The target was a PilZ domain from Gammaproteobacteria: MITQDDKRDFRRMQIEVPIRILVDGKEPEDGVCRDLSATGLAFASKHEFVIGQEVQISISAGGVLPPLEARVNVVRSDYERETGYYEMGGKIIEILQ

The starting design was a 75-residue minibinder: MSEEERRRIIRKLRDIFEMYRENKEIIKRYRDDPGGGKVSEEEIRQMERTLDKIFQWMLLMVLQEIEEAEEEEEQ

The binder's first helix lay along a target loop bearing Phe10, Arg11 and Met13. Its second helix crossed a largely nonpolar surface that included target Leu36, Ala38, Ile59, Leu68, Ile92 and Ile95. Nothing was tested at the bench, and every structure and effect on binding described here was computed.

In round 1, the structural model indicated that Met47→Tyr, in the binder's second helix, increased binding. Both side chains packed against target Phe10 and Thr39, but binder Ile26 and Tyr30 now also reached target Arg8. The rigid ring may have supported the target loop better than flexible methionine. The swap entered the working design.

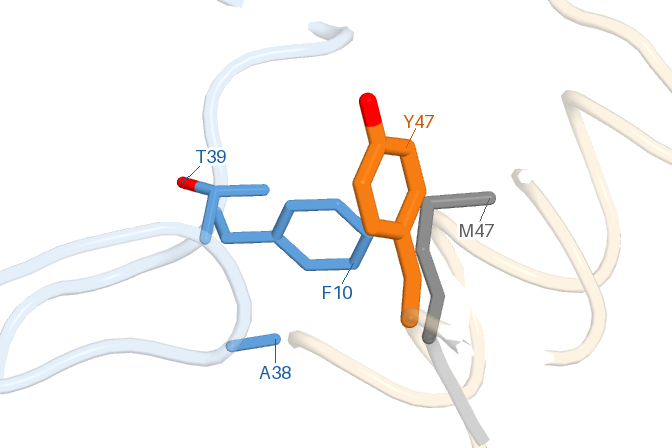
Met47→Tyr beside target Phe10, Ala38 and Thr39, with the old side chain gray, the new one orange and target residues blue. The close-ups each come from a single predicted structure, whose polar contacts are dashed; a bond that most other predictions lack is treated as absent in the text.

In round 2, with Asn23→His in the first helix, predicted binding was greatly diminished. Asparagine had touched target Phe10 and Arg11 and hydrogen-bonded to the Arg11 backbone. The variant could not be placed reliably, perhaps because a bulkier ring could not reproduce that close polar fit.

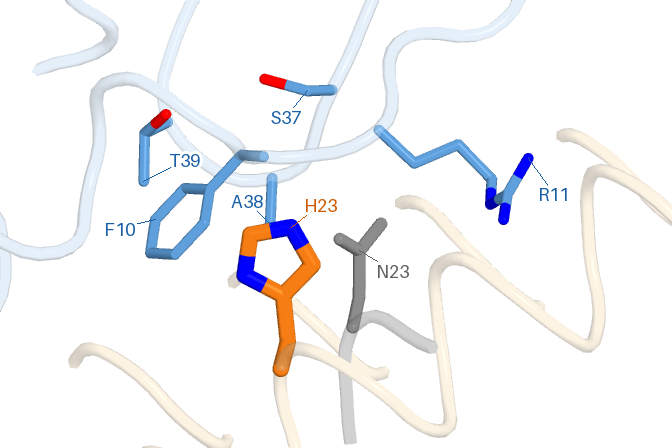
Asn23→His with target Phe10, Arg11 and Ser37 to Thr39.

Round 3 tested Glu22→Tyr, which left predicted target engagement comparable to that of the working design. Tyrosine kept the packing against target Arg11 but gave up the salt bridge, suggesting that this charge pair was replaceable. Glutamate stayed.

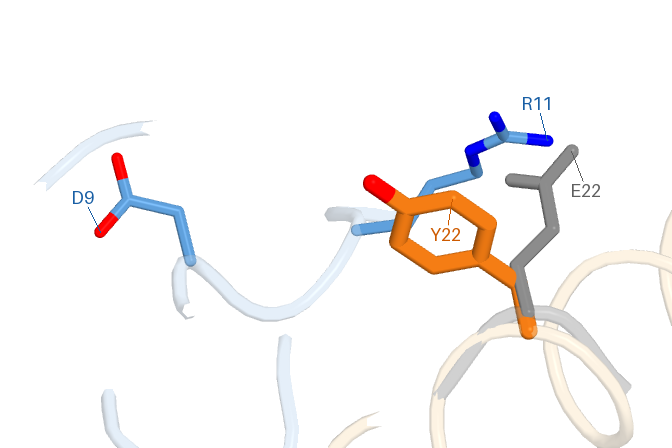
Glu22→Tyr with target Asp9 and Arg11.

The round 4 variant, Glu68→Tyr, was predicted to preserve affinity and was not kept. Late in the second helix, glutamate had only grazed target Gly63, and tyrosine merely brushed Gly63 and Val64. Small gains and losses elsewhere brought no net benefit.

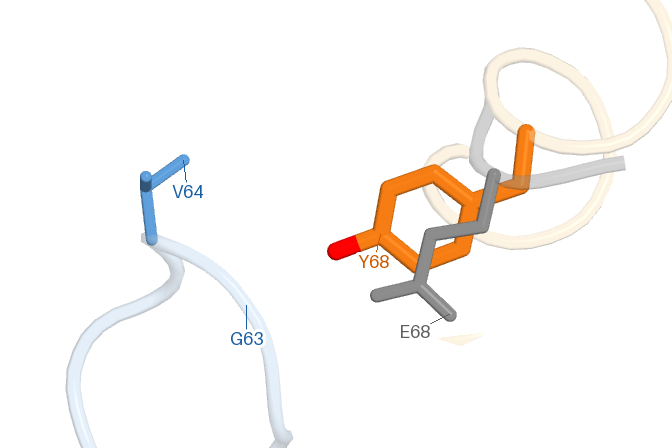
Glu68→Tyr near target Gly63 and Val64.

In round 5, according to the model, Asp15→Met, Asp33→Glu, Gln46→Pro and Thr50→Ile together decreased binding sharply. No dependable complex emerged. Binder Asp33 had formed a salt bridge with target Arg8, and binder Thr50 had nestled against target Ala38, Ile92 and Ile95. Proline at 46 may also have distorted the second helix, but the causes could not be separated.

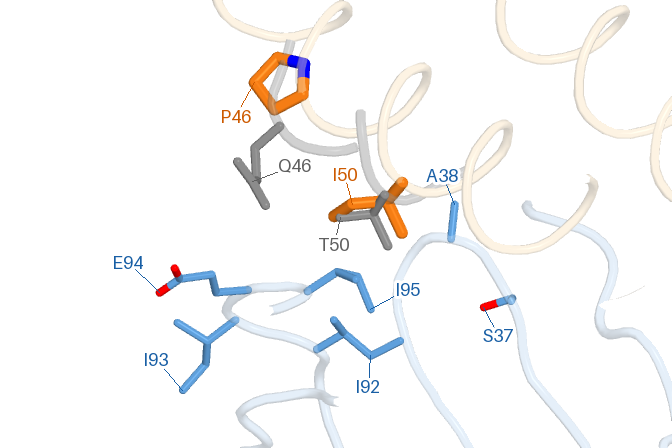
Thr50→Ile and Gln46→Pro with target Ser37, Ala38 and Ile92 to Ile95.

Round 6 combined Met19→Ile, Thr50→Phe, Ile54→Val and Trp57→Ile, and predicted binding fell steeply, leaving the arrangement uncertain. All four positions had packed on the target, Ile54 against its Leu36 and Trp57 against a patch including its Ile15, Ile59 and Leu68. Shrinking these two while enlarging position 50 plausibly spoiled the fit despite the nonpolar replacements.

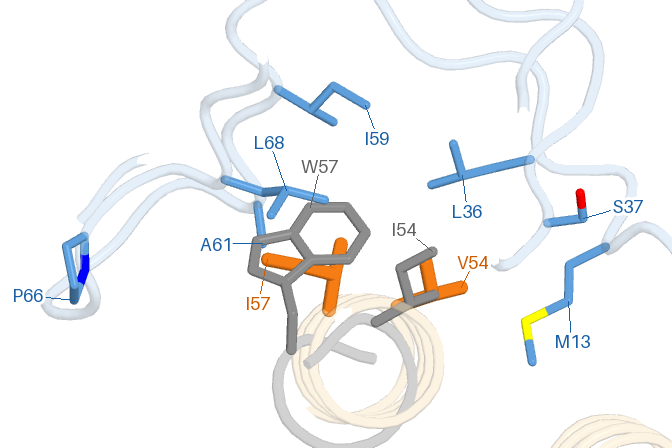
Trp57→Ile and Ile54→Val with target Leu36, Ile59, Ala61 and Leu68.

In round 7, Tyr47→Phe, Trp57→Gly, Met58→Val and Leu60→Pro left predicted engagement far below that of the working design, with no credible binding geometry. Glycine removed the side chain covering target Ile59 and Leu68, and valine shortened the one reaching target Met13. Glycine and proline both tend to destabilize helices, so the result said little about Phe47 itself.

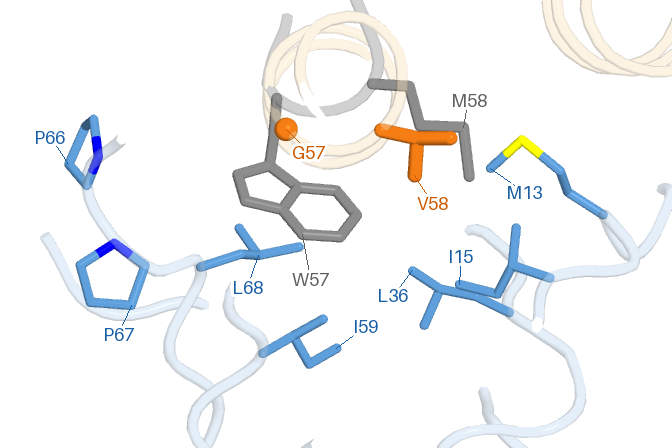
Trp57→Gly and Met58→Val with target Met13, Ile15, Ile59 and Leu68.

Round 8's variant, Met19→Trp, was predicted to be strongly affinity-enhancing. From the first helix, methionine had packed on target Arg11 and Met13. Tryptophan did the same and added a hydrogen bond to the Arg11 backbone. A broad ring carrying its own hydrogen-bond donor probably suited a loop that offered both side chains and exposed backbone. Trp19 joined Tyr47 in the working design.

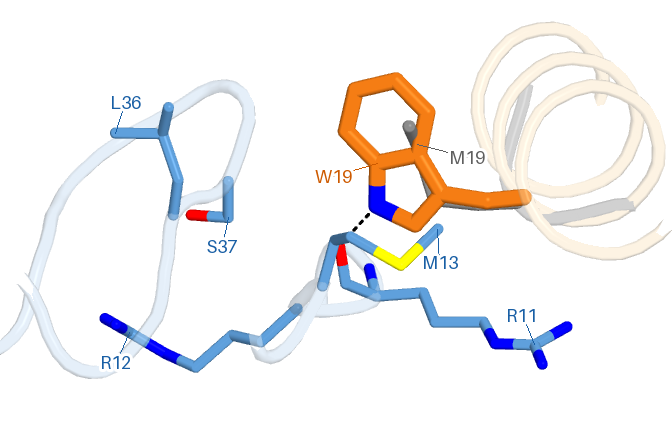
Met19→Trp with target Arg11, Arg12, Met13, Leu36 and Ser37.

In round 9, the model suggested that Asn23→His, Arg29→Lys, Gly35→Leu and Gln64→His greatly decreased binding. The complex was again ill-defined. Binder Arg29 had bonded to the backbone of target Lys7, and binder Gln64 had rested on target Gly62 and Leu65. His23 had been disruptive alone, however, and could have accounted for the result.

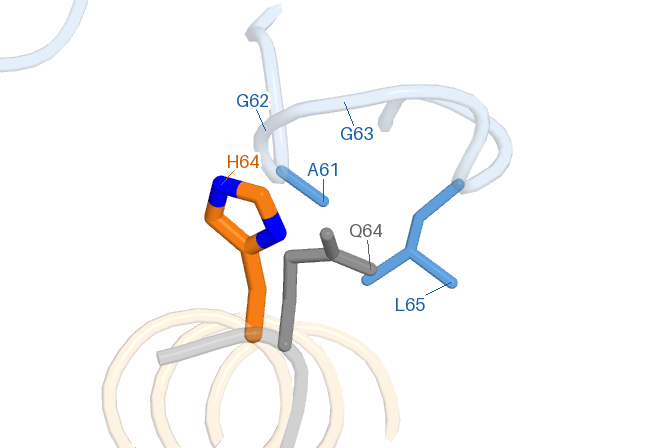
Gln64→His with target Ala61, Gly62, Gly63 and Leu65.

With Met61→Leu in round 10, predicted binding was preserved. Either nonpolar residue packed on target Ala61. Binder Gln64 gained hydrogen bonds to the backbone of target Ala61 and Gly62, but these yielded no clear advantage, and methionine remained.

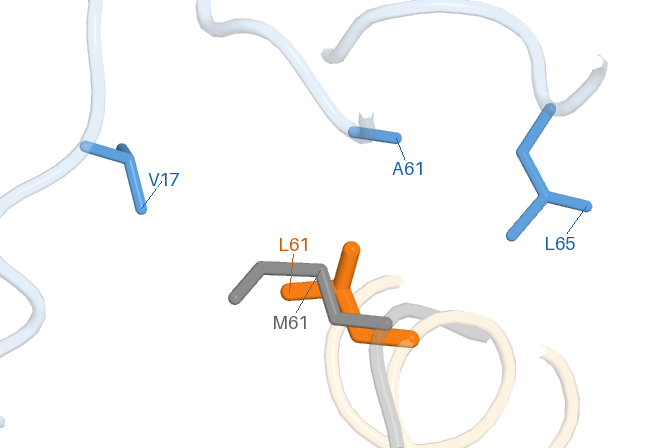
Met61→Leu with target Val17, Ala61 and Leu65.

Round 11 introduced Leu60→Asp, and computed engagement stayed level with that of the working design. Leucine had hardly met target Leu65, whereas aspartate packed against it. Tolerance of a charge suggested an exposed position at the rim of the interface. The swap was not retained.

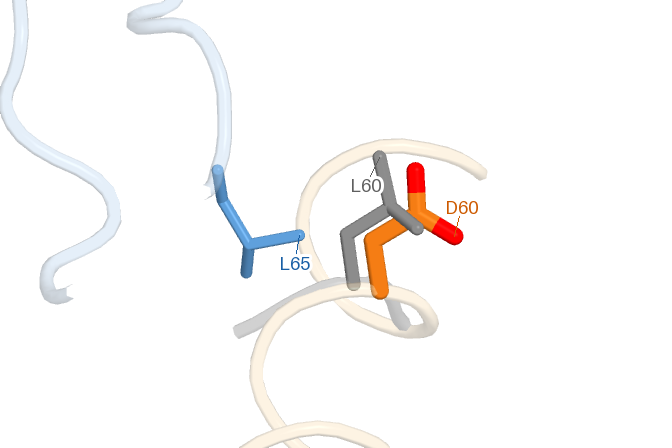
Leu60→Asp beside target Leu65.

In round 12, Met58→Phe was classed by the prediction as affinity-preserving. The ring extended the contact from target Met13 to Ile15 and Leu36. Meanwhile binder Trp57 lost target Ile15, and binder Lys53 lost its hydrogen bond to the target Ile95 backbone, which may have offset the gain. The working design was unchanged.

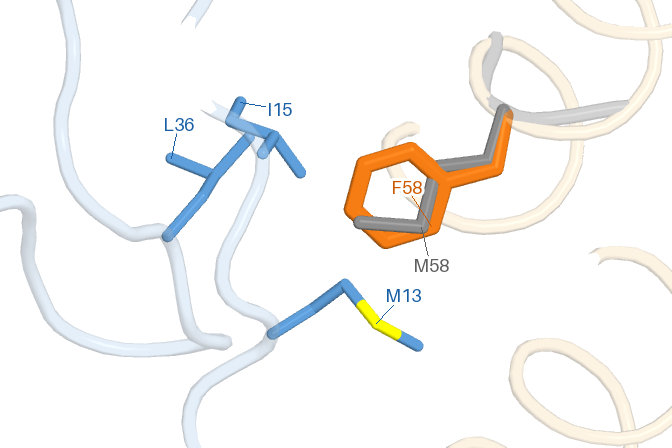
Met58→Phe with target Met13, Ile15 and Leu36.

According to the model, Gly36→Lys in round 13 left binding essentially unaffected. Neither residue, in the loop joining the binder's helices, made a lasting contact with the target, and glycine was kept.

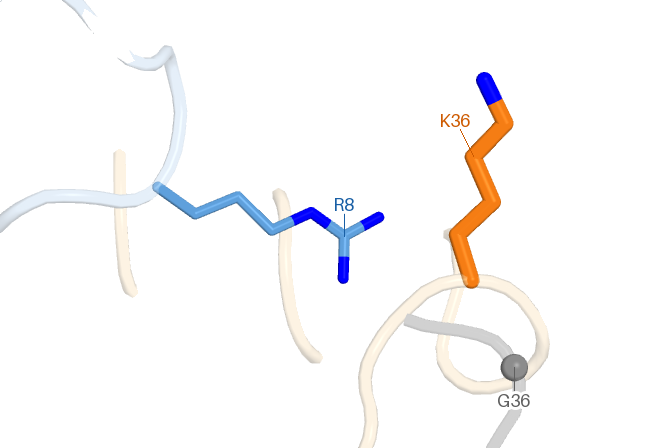
Gly36→Lys near target Arg8, with the old binder laid onto the new pose.

Round 14 brought together Asp15→Thr, Glu18→Asp, Trp19→Ile and Leu60→Tyr, and predicted binding was diminished. Binder positions 15 and 18 had little or no target contact, while Tyr60 packed on target Leu65. Ile19 still met target Arg11 and Met13 but lacked tryptophan's backbone hydrogen bond. Given round 8, losing tryptophan was the likeliest cause, though it was not isolated.

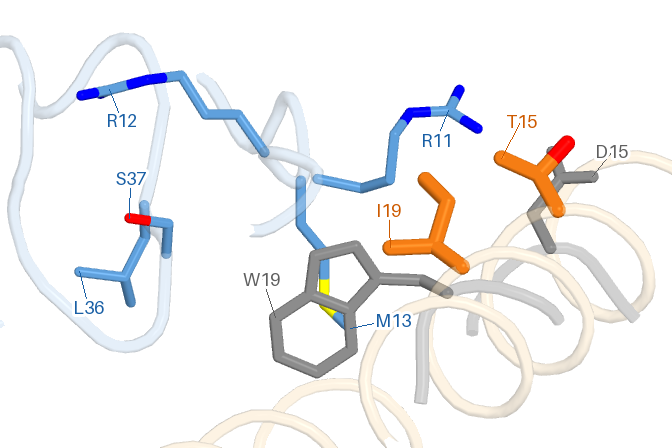
Trp19→Ile and Asp15→Thr with target Arg11, Arg12, Met13, Leu36 and Ser37.

In round 15, Arg29→Asn gave predicted engagement similar to that of the working design and was set aside. The shorter side chain lost the hydrogen bond to target Lys7 and scarcely reached it, while binder Asp33 lost its bond to target Arg8. These peripheral links appeared dispensable.

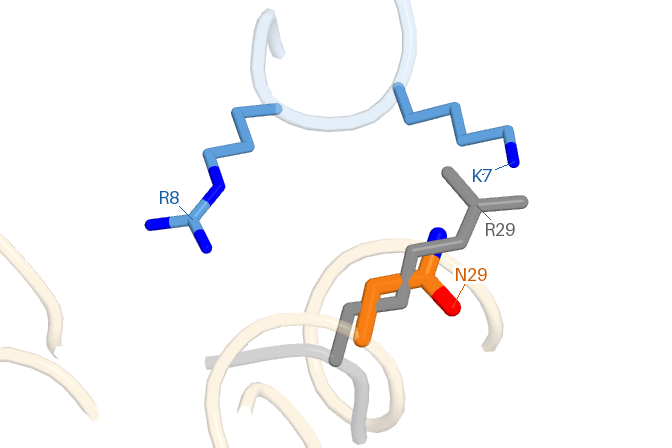
Arg29→Asn with target Lys7 and Arg8.

The round 16 variant, carrying Glu22→Gln, Tyr30→Glu, Tyr47→Arg and Thr50→Ala, was predicted to lower affinity severely. Glu30 lost tyrosine's hold on target Arg8 and only skimmed target Phe10. Ala50 lost target Ile92 and made faint contact with Ala38 and Ile95. Although Arg47 retained tyrosine's partners and Gln22 packed on target Arg11, exchanging two rings for charges and trimming position 50 probably cost too much nonpolar contact.

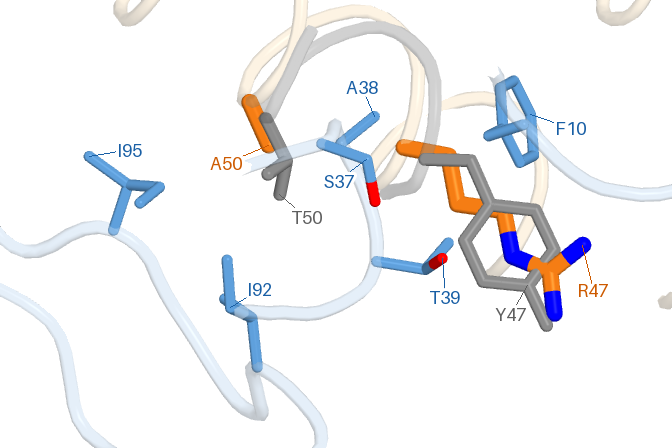
Tyr47→Arg and Thr50→Ala with target Phe10, Ala38, Thr39, Ile92 and Ile95.

In round 17, the model indicated that Tyr47→Leu decreased binding. Leucine kept target Phe10 but no longer reached Thr39, and several neighbouring contacts with target Lys7 and Arg8 disappeared. Tyrosine had now outperformed both methionine and leucine, implying that its shape or reach mattered beyond hydrophobicity.

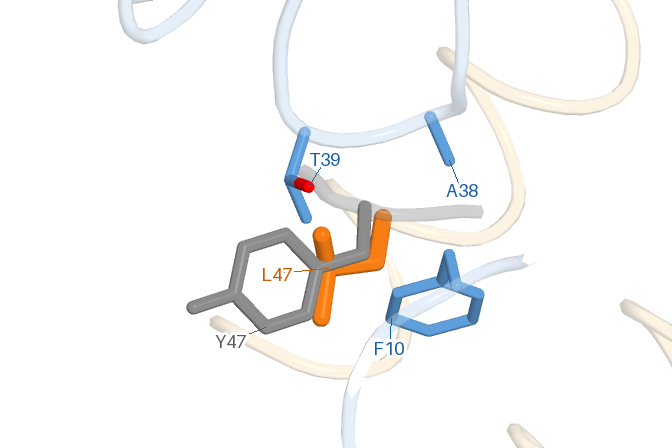
Tyr47→Leu with target Phe10, Ala38 and Thr39.

Round 18 combined Gly37→Tyr, Gln46→Leu, Trp57→Leu and Met58→Phe, and predicted binding was enhanced. Tyr37 gave the binder's loop new packing on target Lys7, and Leu46 turned a glancing contact with target Ile93 into a firmer one. Leu57 kept target Ile59, Ala61 and Leu68 but ceded Ile15, which Phe58 covered along with Met13 and Leu36. Phe58 had been neutral alone, so it may have benefited from a smaller neighbour, or the gain may have come from the other swaps. All four entered the working design.

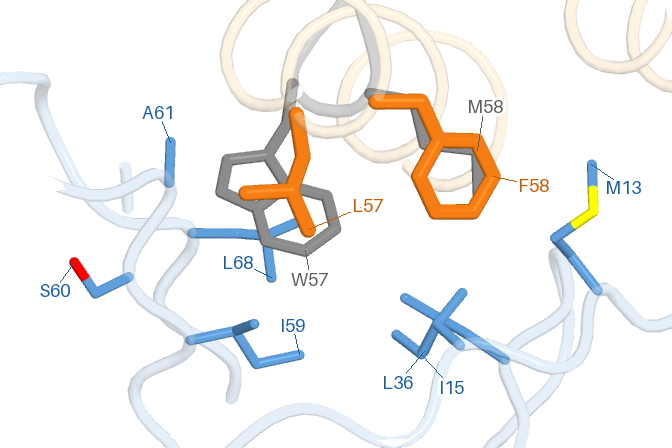
Trp57→Leu and Met58→Phe with target Met13, Ile15, Leu36, Ile59, Ala61 and Leu68.

In round 19, Asp15→Glu, Lys38→Arg, Val39→Thr and Met61→Glu reduced predicted engagement far below that of the working design. The binder shifted, and its residues 38 and 43 lost a backbone hydrogen bond and a salt bridge, respectively, with target Arg8. Glu61 also lost methionine's contact with target Val17. A charge on that nonpolar patch was a plausible cause, though the loop swaps may have contributed.

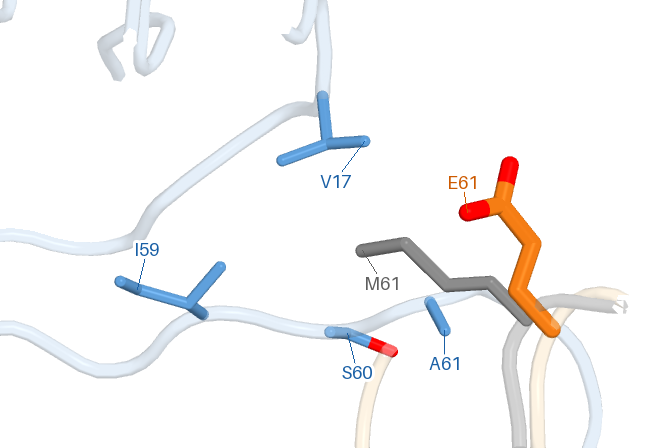
Met61→Glu with target Val17, Ile59, Ser60 and Ala61.

The best design overall was that of round 18, carrying Met19→Trp, Gly37→Tyr, Gln46→Leu, Met47→Tyr, Trp57→Leu and Met58→Phe. It had a confidently modelled interface and was predicted to bind far better than the starting design.

Its sequence was: MSEEERRRIIRKLRDIFEWYRENKEIIKRYRDDPGGYKVSEEEIRLYERTLDKIFQLFLLMVLQEIEEAEEEEEQ

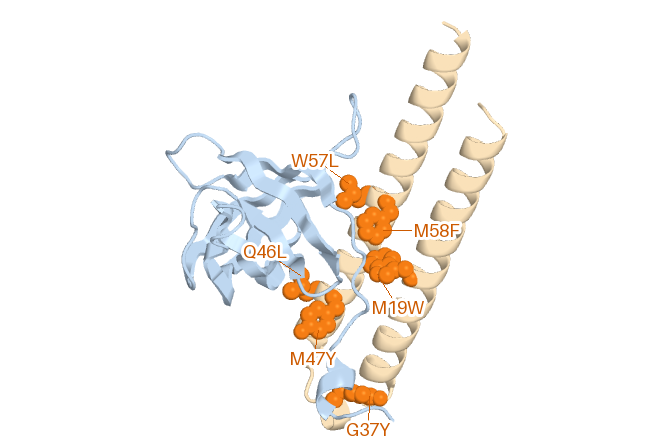
The final complex, with the target pale blue, the binder pale orange and side chains differing from the start as orange spheres.

The predictions favored aromatic side chains and backbone hydrogen bonds along the target segment from Lys7 to Met13. Single swaps gave the clearest support to binder Trp19 against target Arg11 and Met13, binder Tyr47 against target Phe10 and Thr39, and the compact, polar Asn23 bonded to the target backbone. Binder Ile26, Ile27 and Tyr30 completed the cover over target Phe10.

Along the second helix, the predictions favored closely fitted, mostly nonpolar side chains, although this evidence came largely from combined swaps. Binder Leu46 and Thr50 met the target strand from Ile92 to Ile95, while binder Ile54, Leu57, Phe58 and Met61 covered the patch around target Ile15, Leu36, Ile59 and Ala61. Binder positions 22, 29, 36, 60 and 68 tolerated the single swaps tried but gained nothing. The changes to avoid were histidine at 23, aliphatic replacements at 19 or 47 and, less certainly, proline or glycine within the second helix, resizing Thr50, and charges at 30, 47 or 61.